# Nanobody substitutions at the surface of RsfS

The target was ribosomal silencing factor RsfS from Alphaproteobacteria: MHRLVMTSLDDDQAVEAVSIPLAGKSSIADYMVIASGRSTRQVASMATKLAEKIKAECGCIVRIEGLPAADWVLLDAGDIIIHLFRPEVRSFYNLERMWQFGEAPAASAATPQA

The starting binder was a 122-residue nanobody: QVQLVESGGGSAQPGGSLRLSCAVSGSGFFVFAMGWFRQAPGKQRELVARIRRVGDKTNYADSVKGRFTISRDNGWNTVYLQSNSLKPEDSAVYYCNVGVLRLDDLLLYDYWGQGTQVTVSS

This is the structural model for those sequences.
């Protein structure tokens, strides 16, 4: 799964893709992957292609949050957690607003924070 | 800084129920997952139940399926474990486990509660 994820991001020309092993650090996943796309359209395309490839090759359902806005997309594949950002969001965006819980700000439009 | 406060442990009769709670507080992080592990004397710590933020995905140990229910509040500040039909083999120290994304580096970190004893009399 991990190699599939990194290959898919590379094929889609993801910007600054990094992979961080979580073994010994977290019980929740094996890897965290962080990457950027150059536009919300590219971020959304990378996310849907990843989910499709993971399901087809690993039989794993990937849960996705942050679509269709695609400023920040979070993919949970169980063993691998993936963040996809626009570059402006990754370096500029106030990350505290991304962890809003319960009554999420309307601007986020993220479904799971309702 | 992440702070965890566990409650709801104690003693129960076989067939009884307990509700465990774990409150998460602090700033500078995004809660990604919350759950419970347990450890009986001489055994390894094992996952009991977990709820993941994306899709509210739940996972249970086979030994507790149908008896235990994990839930959370709307704000992801508190996780609950409703433990029904308790058996003597459920006796253990139960640990709250919270996985957070720290906002300063976007990395996933585990935090653990101090543990709460659950004792089911034989």
């Amino acid at each position: 799964m991990h190699r599939l994820v990194m290959t898919s991001l590379d094929d889609d020309q993801a910007v600054e893709a990094v992979s961080i092993p979580l073994a010994g650090k977290s019980s929740i996943a094996d890897y965290m992957v962080i990457a950027s796309g150059r536009s919300t359209r590219q971020v959304a395309s990378m996310a849907t292609k990843l989910a499709e490839k993971i399901k087809a090759e690993c039989g794993c359902i990937v849960r996705i949050e942050g679509l269709p806005a695609a400023d920040w997309v979070l993919l949970d594949a169980g063993d691998i957690i993936i963040h996809l950002f626009r570059p402006e969001v990754r370096s500029f965006y106030n990350l505290e607003r991304m962890w809003q819980f319960g009554e999420a700000p309307a601007a986020s439009a993220a479904t799971p924070q309702a | 800084q992440v702070q965890l406060v566990e409650s709801g442990g104690g003693s129960a009769q076989p067939g009884g129920s307990l509700r465990l709670s774990c409150a998460v507080s602090g700033s500078g992080f995004f809660v990604f997952a919350m759950g419970w592990f347990r450890q009986a004397p001489g055994k390894q710590r094992e996952l009991v139940a977990r709820i993941r933020r994306v899709g509210d995905k739940t996972n249970y140990a086979d030994s507790v399926k149908g008896r235990f229910t994990i839930s959370r509040d709307n704000g992801w500040n508190t996780v609950y474990l409703q433990s029904n039909s308790l058996k003597p083999e459920d006796s253990a120290v139960y640990y709250c486990n919270v996985g957070v994304l720290r906002l300063d580096d976007l990395l996933l970190y585990d935090y653990w509660g101090q543990g709460t004893q659950v004792t089911v009399s034989s």

The site spanned target strands bearing Trp72, Leu74 and Asp76, a loop around Ser27 and Ile28, and a helical stretch around Leu95. Numbering is sequential along each chain, rather than following an antibody scheme. All structures and binding effects were computed, not measured. Each trial was compared with the parent, the best design up to that point.

## Around the target's Ile28 loop

Trial 1 changed glycine 99 to serine in CDR3, and predicted affinity fell. The glycine had only grazed the target's Ile28. The variant could not be placed reliably, and so faint a contact did not explain why.

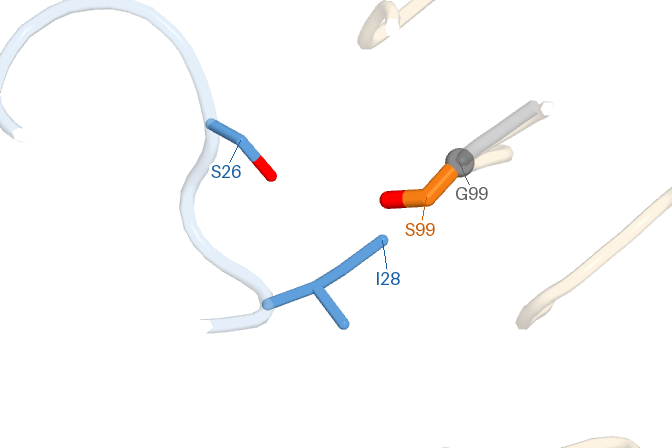
Glycine 99 to serine on the parent's pose near target Ser26 and Ile28, with the old side chain gray, the new orange and target residues blue. Each close-up shows one of several predicted models, with close polar atoms joined by dashes; the text counts only contacts that most of the models share.

Trial 2, phenylalanine 32 to glycine in CDR1, weakened predicted binding. The ring had rested against the target's Ile28, Leu74, Asp76 and Ile81. No dependable pose emerged, plausibly because glycine emptied that space and loosened the loop.

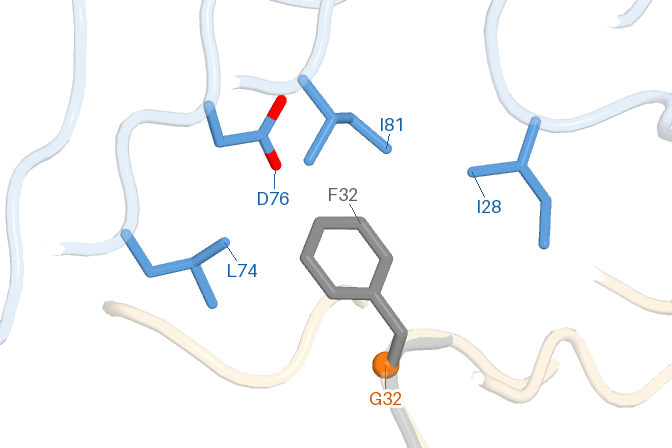
Phenylalanine 32 to glycine on the parent's pose, with target Ile28, Leu74, Asp76 and Ile81.

Trial 3 combined phenylalanine 30 to tryptophan in CDR1 with leucine 108 to tryptophan in CDR3. Predicted affinity decreased. Phe30 had lain against the target's Trp72 and Leu74, and Leu108 against its Leu22, Ser26, Ile28 and Met32. Either indole might have been too bulky, but the pose was uncertain and neither was tested alone.

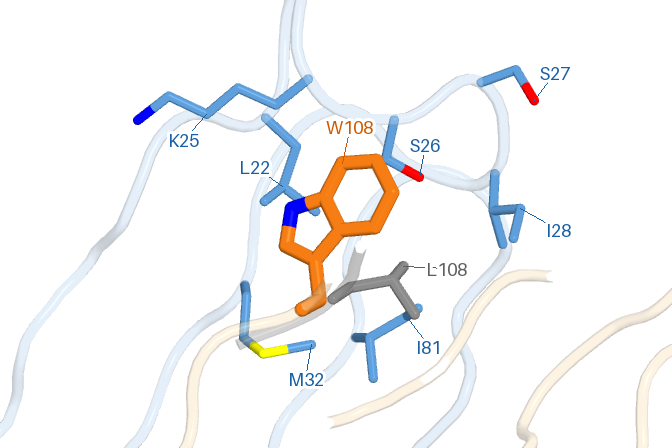
Leucine 108 to tryptophan on the parent's pose, with target Leu22, Ile28 and Met32.

In trial 4, arginine 52 to tryptophan in CDR2 and aspartate 110 to leucine in CDR3 together lowered predicted affinity. Arg52 had formed a salt bridge with the target's Asp76 and hydrogen bonds to its backbone at Ile28 and Gly78. Asp110 had hydrogen-bonded to target Ser26 and Ser27. Both replacements were uncharged and hydrophobic, and the complex was left unresolved.

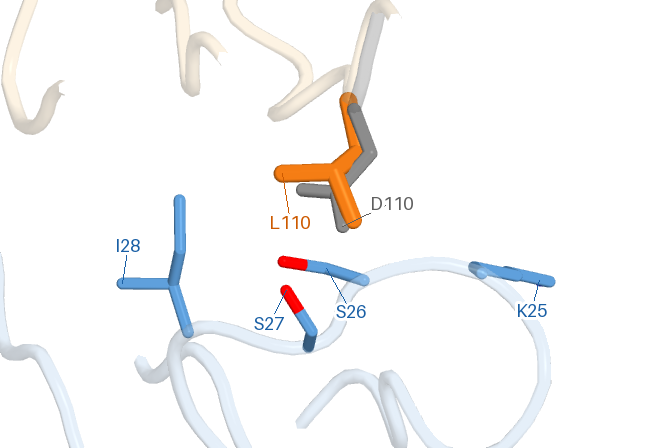
Aspartate 110 to leucine, from the paired substitution, on the parent's pose near target Ser26 and Ser27.

Trial 5 made aspartate 110 to leucine alone, and predicted binding was again weaker. This substitution sufficed to leave the pose in doubt, probably because leucine's side chain cannot hydrogen-bond to the target's serines.

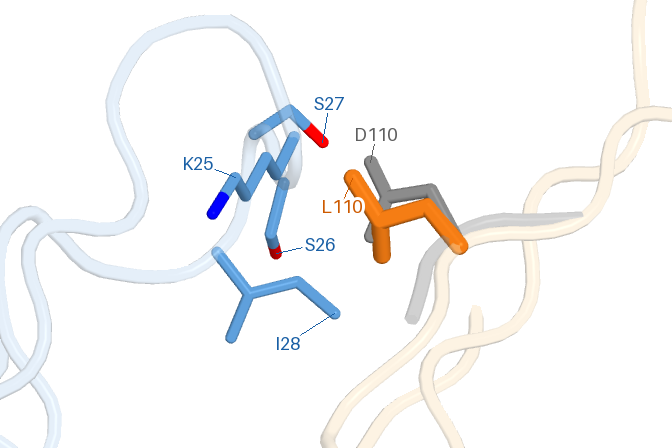
Aspartate 110 to leucine on the parent's pose, with target Lys25 through Ile28.

With leucine 108 to alanine in trial 6, predicted affinity fell. No trustworthy pose was found. A methyl group presumably could not fill the space leucine had occupied among the target's Leu22, Ile28 and Met32.

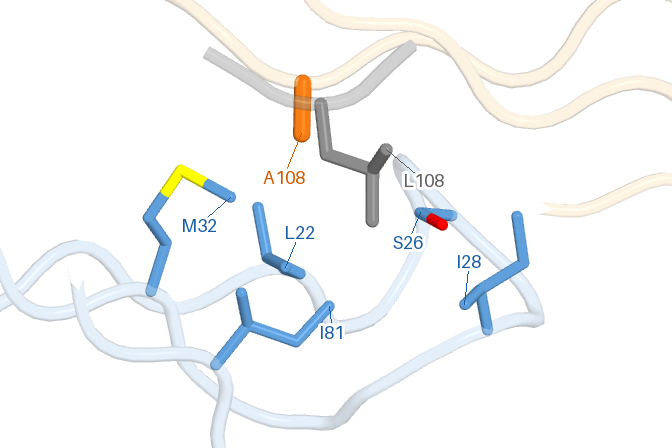
Leucine 108 to alanine on the parent's pose, with target Leu22, Ile28 and Met32.

## The target's strands and adjoining helix

Trial 7 paired phenylalanine 30 to tyrosine with leucine 103 to isoleucine in CDR3. Predicted affinity rose sharply, and this variant became the parent. The binder shifted: Tyr30 kept the contact with the target's Leu74, exchanged Trp72 for Glu65 and hydrogen-bonded to Asp76, a bond phenylalanine's ring cannot make. Residue 103 moved from target Leu95 to Trp72, which the binder's Leu106 also reached. Neither substitution could be credited separately.

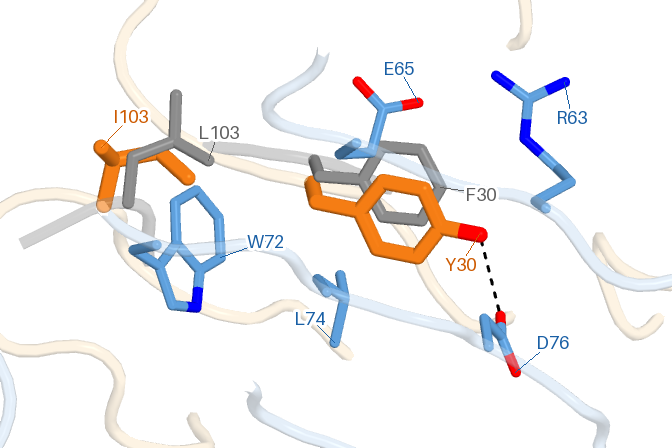
Phenylalanine 30 to tyrosine and leucine 103 to isoleucine, with the earlier binder overlaid on the new pose near target Glu65, Trp72 and Asp76.

Trial 8 changed leucine 108 to phenylalanine, and predicted binding was stronger. In the shifted pose, leucine had touched the target's Met32 and Ile81. The ring kept these and added Ile28 and Trp99, apparently filling the hydrophobic patch better, although the binder's Phe32 lost target Asp76 and Ile81. Phe108 was carried forward.

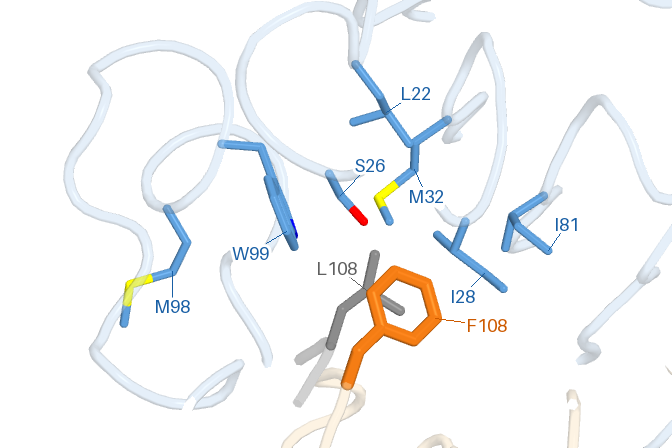
Leucine 108 to phenylalanine, with target Ile28, Met32, Ile81 and Trp99.

In trial 9, valine 54 to isoleucine in CDR2 greatly decreased predicted affinity. Valine had sat against the target's Arg63, Asp76, Ala77 and Gly78. Isoleucine lost Ala77, while the binder's Arg53 came against the like-charged target Arg63. The extra carbon may have disturbed a snug fit, though these modest changes hardly explained so large a loss.

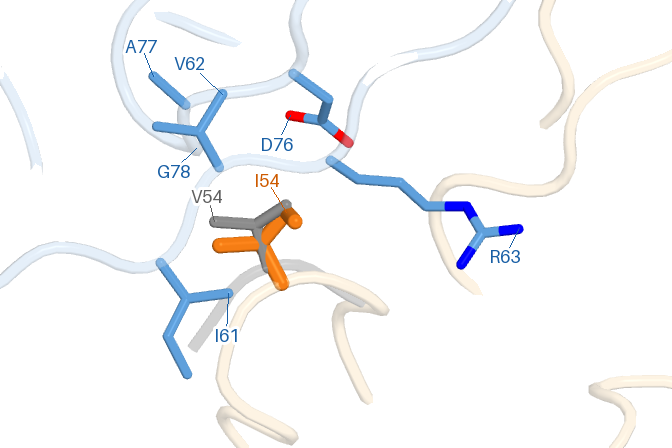
Valine 54 to isoleucine, with target Arg63, Asp76, Ala77 and Gly78.

Trial 10 made two CDR3 substitutions, leucine 106 to phenylalanine and tyrosine 109 to valine. Predicted binding was much weaker. Leu106 had nestled among the target's Trp72, His83, Phe85, Tyr93 and Leu95, while Tyr109 had touched target Ala107. A rigid ring may have crowded that pocket, but with no reliable pose, either change could have been responsible.

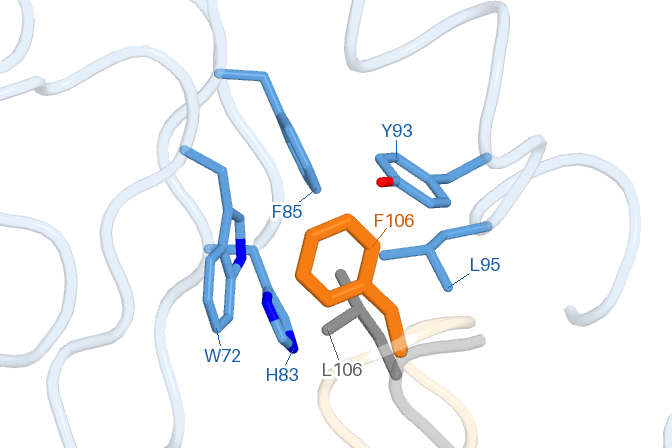
Leucine 106 to phenylalanine, with target Trp72, His83, Phe85, Tyr93 and Leu95.

Predicted affinity fell steeply in trial 11, which combined aspartate 104 to serine in CDR3 with phenylalanine 108 to aspartate. Asp104 had only brushed the target's Tyr93, whereas Phe108 had covered the patch around target Met32 and Trp99. The variant's placement was uncertain. Burying a charge there seemed the likelier cause, though it was not isolated.

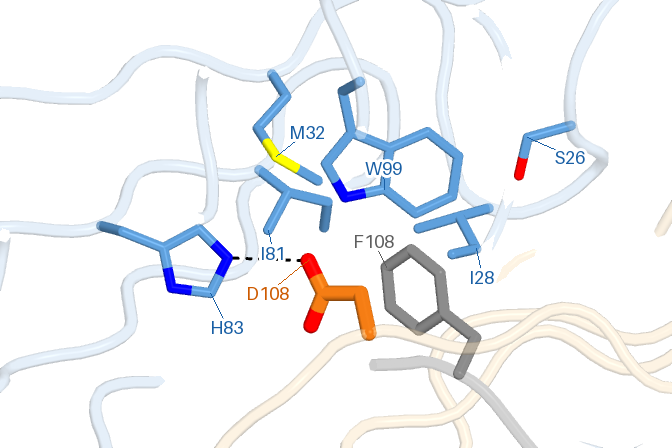
Phenylalanine 108 to aspartate, with target Ile28, Met32, Ile81 and Trp99.

## Around the target's Asp76

Trial 12, tyrosine 30 to asparagine, made predicted binding far weaker. Tyrosine had lain across the target's Arg63, Glu65 and Leu74 while hydrogen-bonding to Asp76. No convincing pose remained. Asparagine can also donate hydrogen bonds, so it probably lacked the reach and broad surface required.

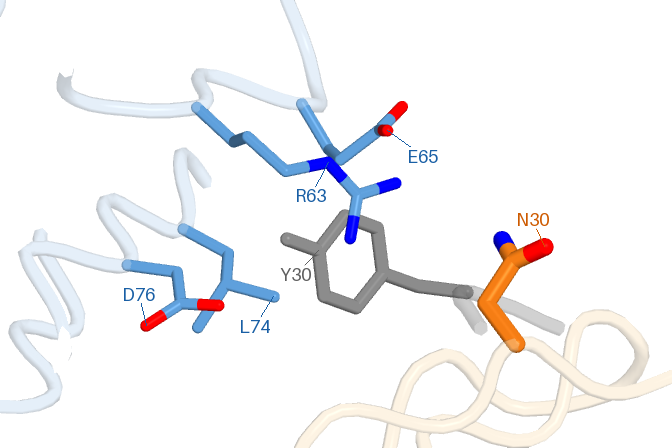
Tyrosine 30 to asparagine, with target Arg63, Glu65, Leu74 and Asp76.

In trial 13, arginine 52 to asparagine caused a large decrease in predicted affinity. The short, neutral amide could not reproduce arginine's salt bridge to the target's Asp76 and might not have reached its Gly78 backbone. Those losses probably explained why the binding mode became unclear.

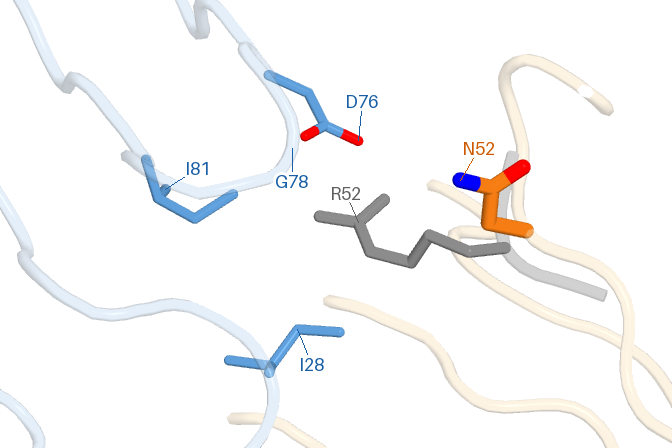
Arginine 52 to asparagine on the parent's pose, with target Ile28, Asp76 and Gly78.

## CDR3 and its neighbouring loops

Trial 14 changed aspartate 105 to tyrosine, and predicted affinity fell markedly. This CDR3 residue had merely skimmed the target's Tyr93 and Leu95, so its contacts did not explain the result. The variant had no reliable pose; perhaps aspartate had helped shape the loop.

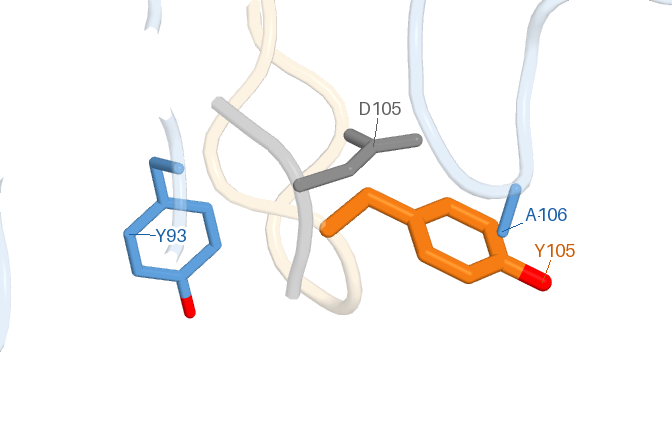
Aspartate 105 to tyrosine, with target Tyr93 and Ala106.

Isoleucine 103 to phenylalanine, in trial 15, increased predicted affinity and gave the next parent. Isoleucine had touched the target's Trp72, with a backbone hydrogen bond to Tyr93. Phenylalanine kept Trp72 and reached Glu65. A broader aromatic surface beside the tryptophan may have outweighed the loss of that bond and of the contacts from binder Leu101 and Leu106 to target His83.

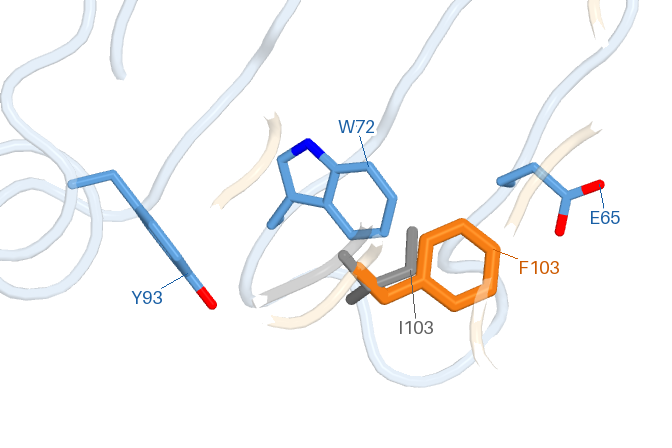
Isoleucine 103 to phenylalanine, with target Glu65, Trp72 and Tyr93.

Trial 16 combined phenylalanine 32 to leucine with glycine 99 to serine. Predicted affinity rose, and both were kept. Leu32 preserved the ring's remaining contact, the target's Ile28, which Ser99 lightly touched. The binder's Leu106 regained target His83, and its Phe108 reached target Ser26. Ser99 alone had lowered predicted affinity in the starting design, so its effect may have depended on context, or Leu32 may have compensated.

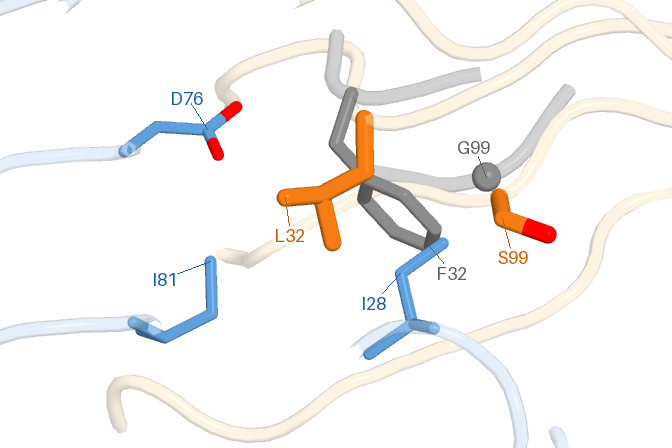
Phenylalanine 32 to leucine and glycine 99 to serine, with target Ile28, Asp76 and Ile81.

Trial 17 joined arginine 52 to asparagine with leucine 106 to methionine, and predicted binding was far weaker. No pose could be trusted. Giving up the salt bridge to the target's Asp76 had already been costly in trial 13, so methionine's fit in the pocket around target Phe85 remained unknown.

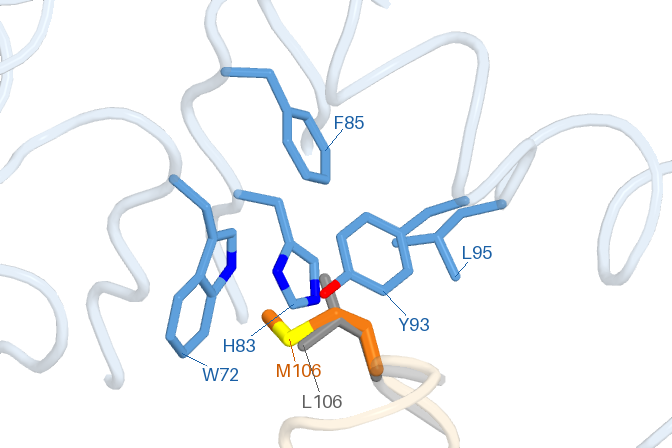
Leucine 106 to methionine on the parent's pose, with target Trp72, Phe85 and Leu95.

## What the predictions favored

The best design came from trial 16 and carried Tyr30, Leu32, Ser99, Phe103 and Phe108. Its interface was confidently modelled, and its predicted binding was far stronger than the starting nanobody's.

Final sequence: QVQLVESGGGSAQPGGSLRLSCAVSGSGFYVLAMGWFRQAPGKQRELVARIRRVGDKTNYADSVKGRFTISRDNGWNTVYLQSNSLKPEDSAVYYCNVSVLRFDDLLFYDYWGQGTQVTVSS

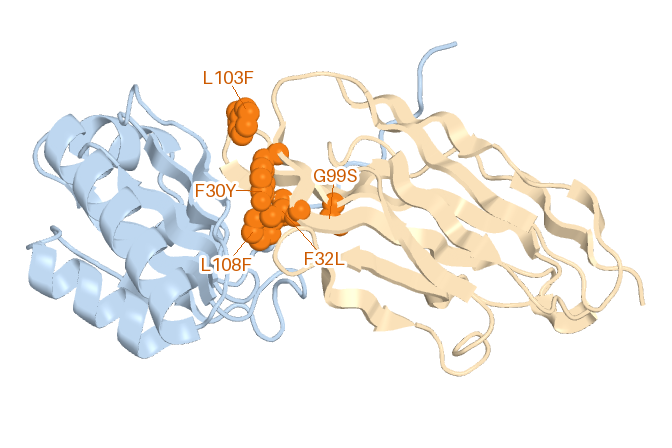
The final complex, with the target pale blue, the binder pale orange and side chains differing from the start as orange spheres.

The predictions favored a polar anchor on the target's Asp76, supplied by the binder's long, positive Arg52 and hydrogen-bonding Tyr30, with a compact Val54 alongside. They also favored hydrophobic coverage: binder Phe103 against target Trp72, Phe108 against target Ile28, Met32 and Trp99, and Leu32 against target Ile28. The binder's Leu106 occupied the pocket around target Phe85 and Leu95, though no replacement was tested alone.

The substitutions to avoid, by these predictions, were asparagine at binder position 30 or 52, isoleucine at 54, tyrosine at 105 and, in the starting design, glycine at 32, alanine at 108 or leucine at 110. Tryptophan or aspartate at 108 appeared only in unfavorable pairs, which warranted caution.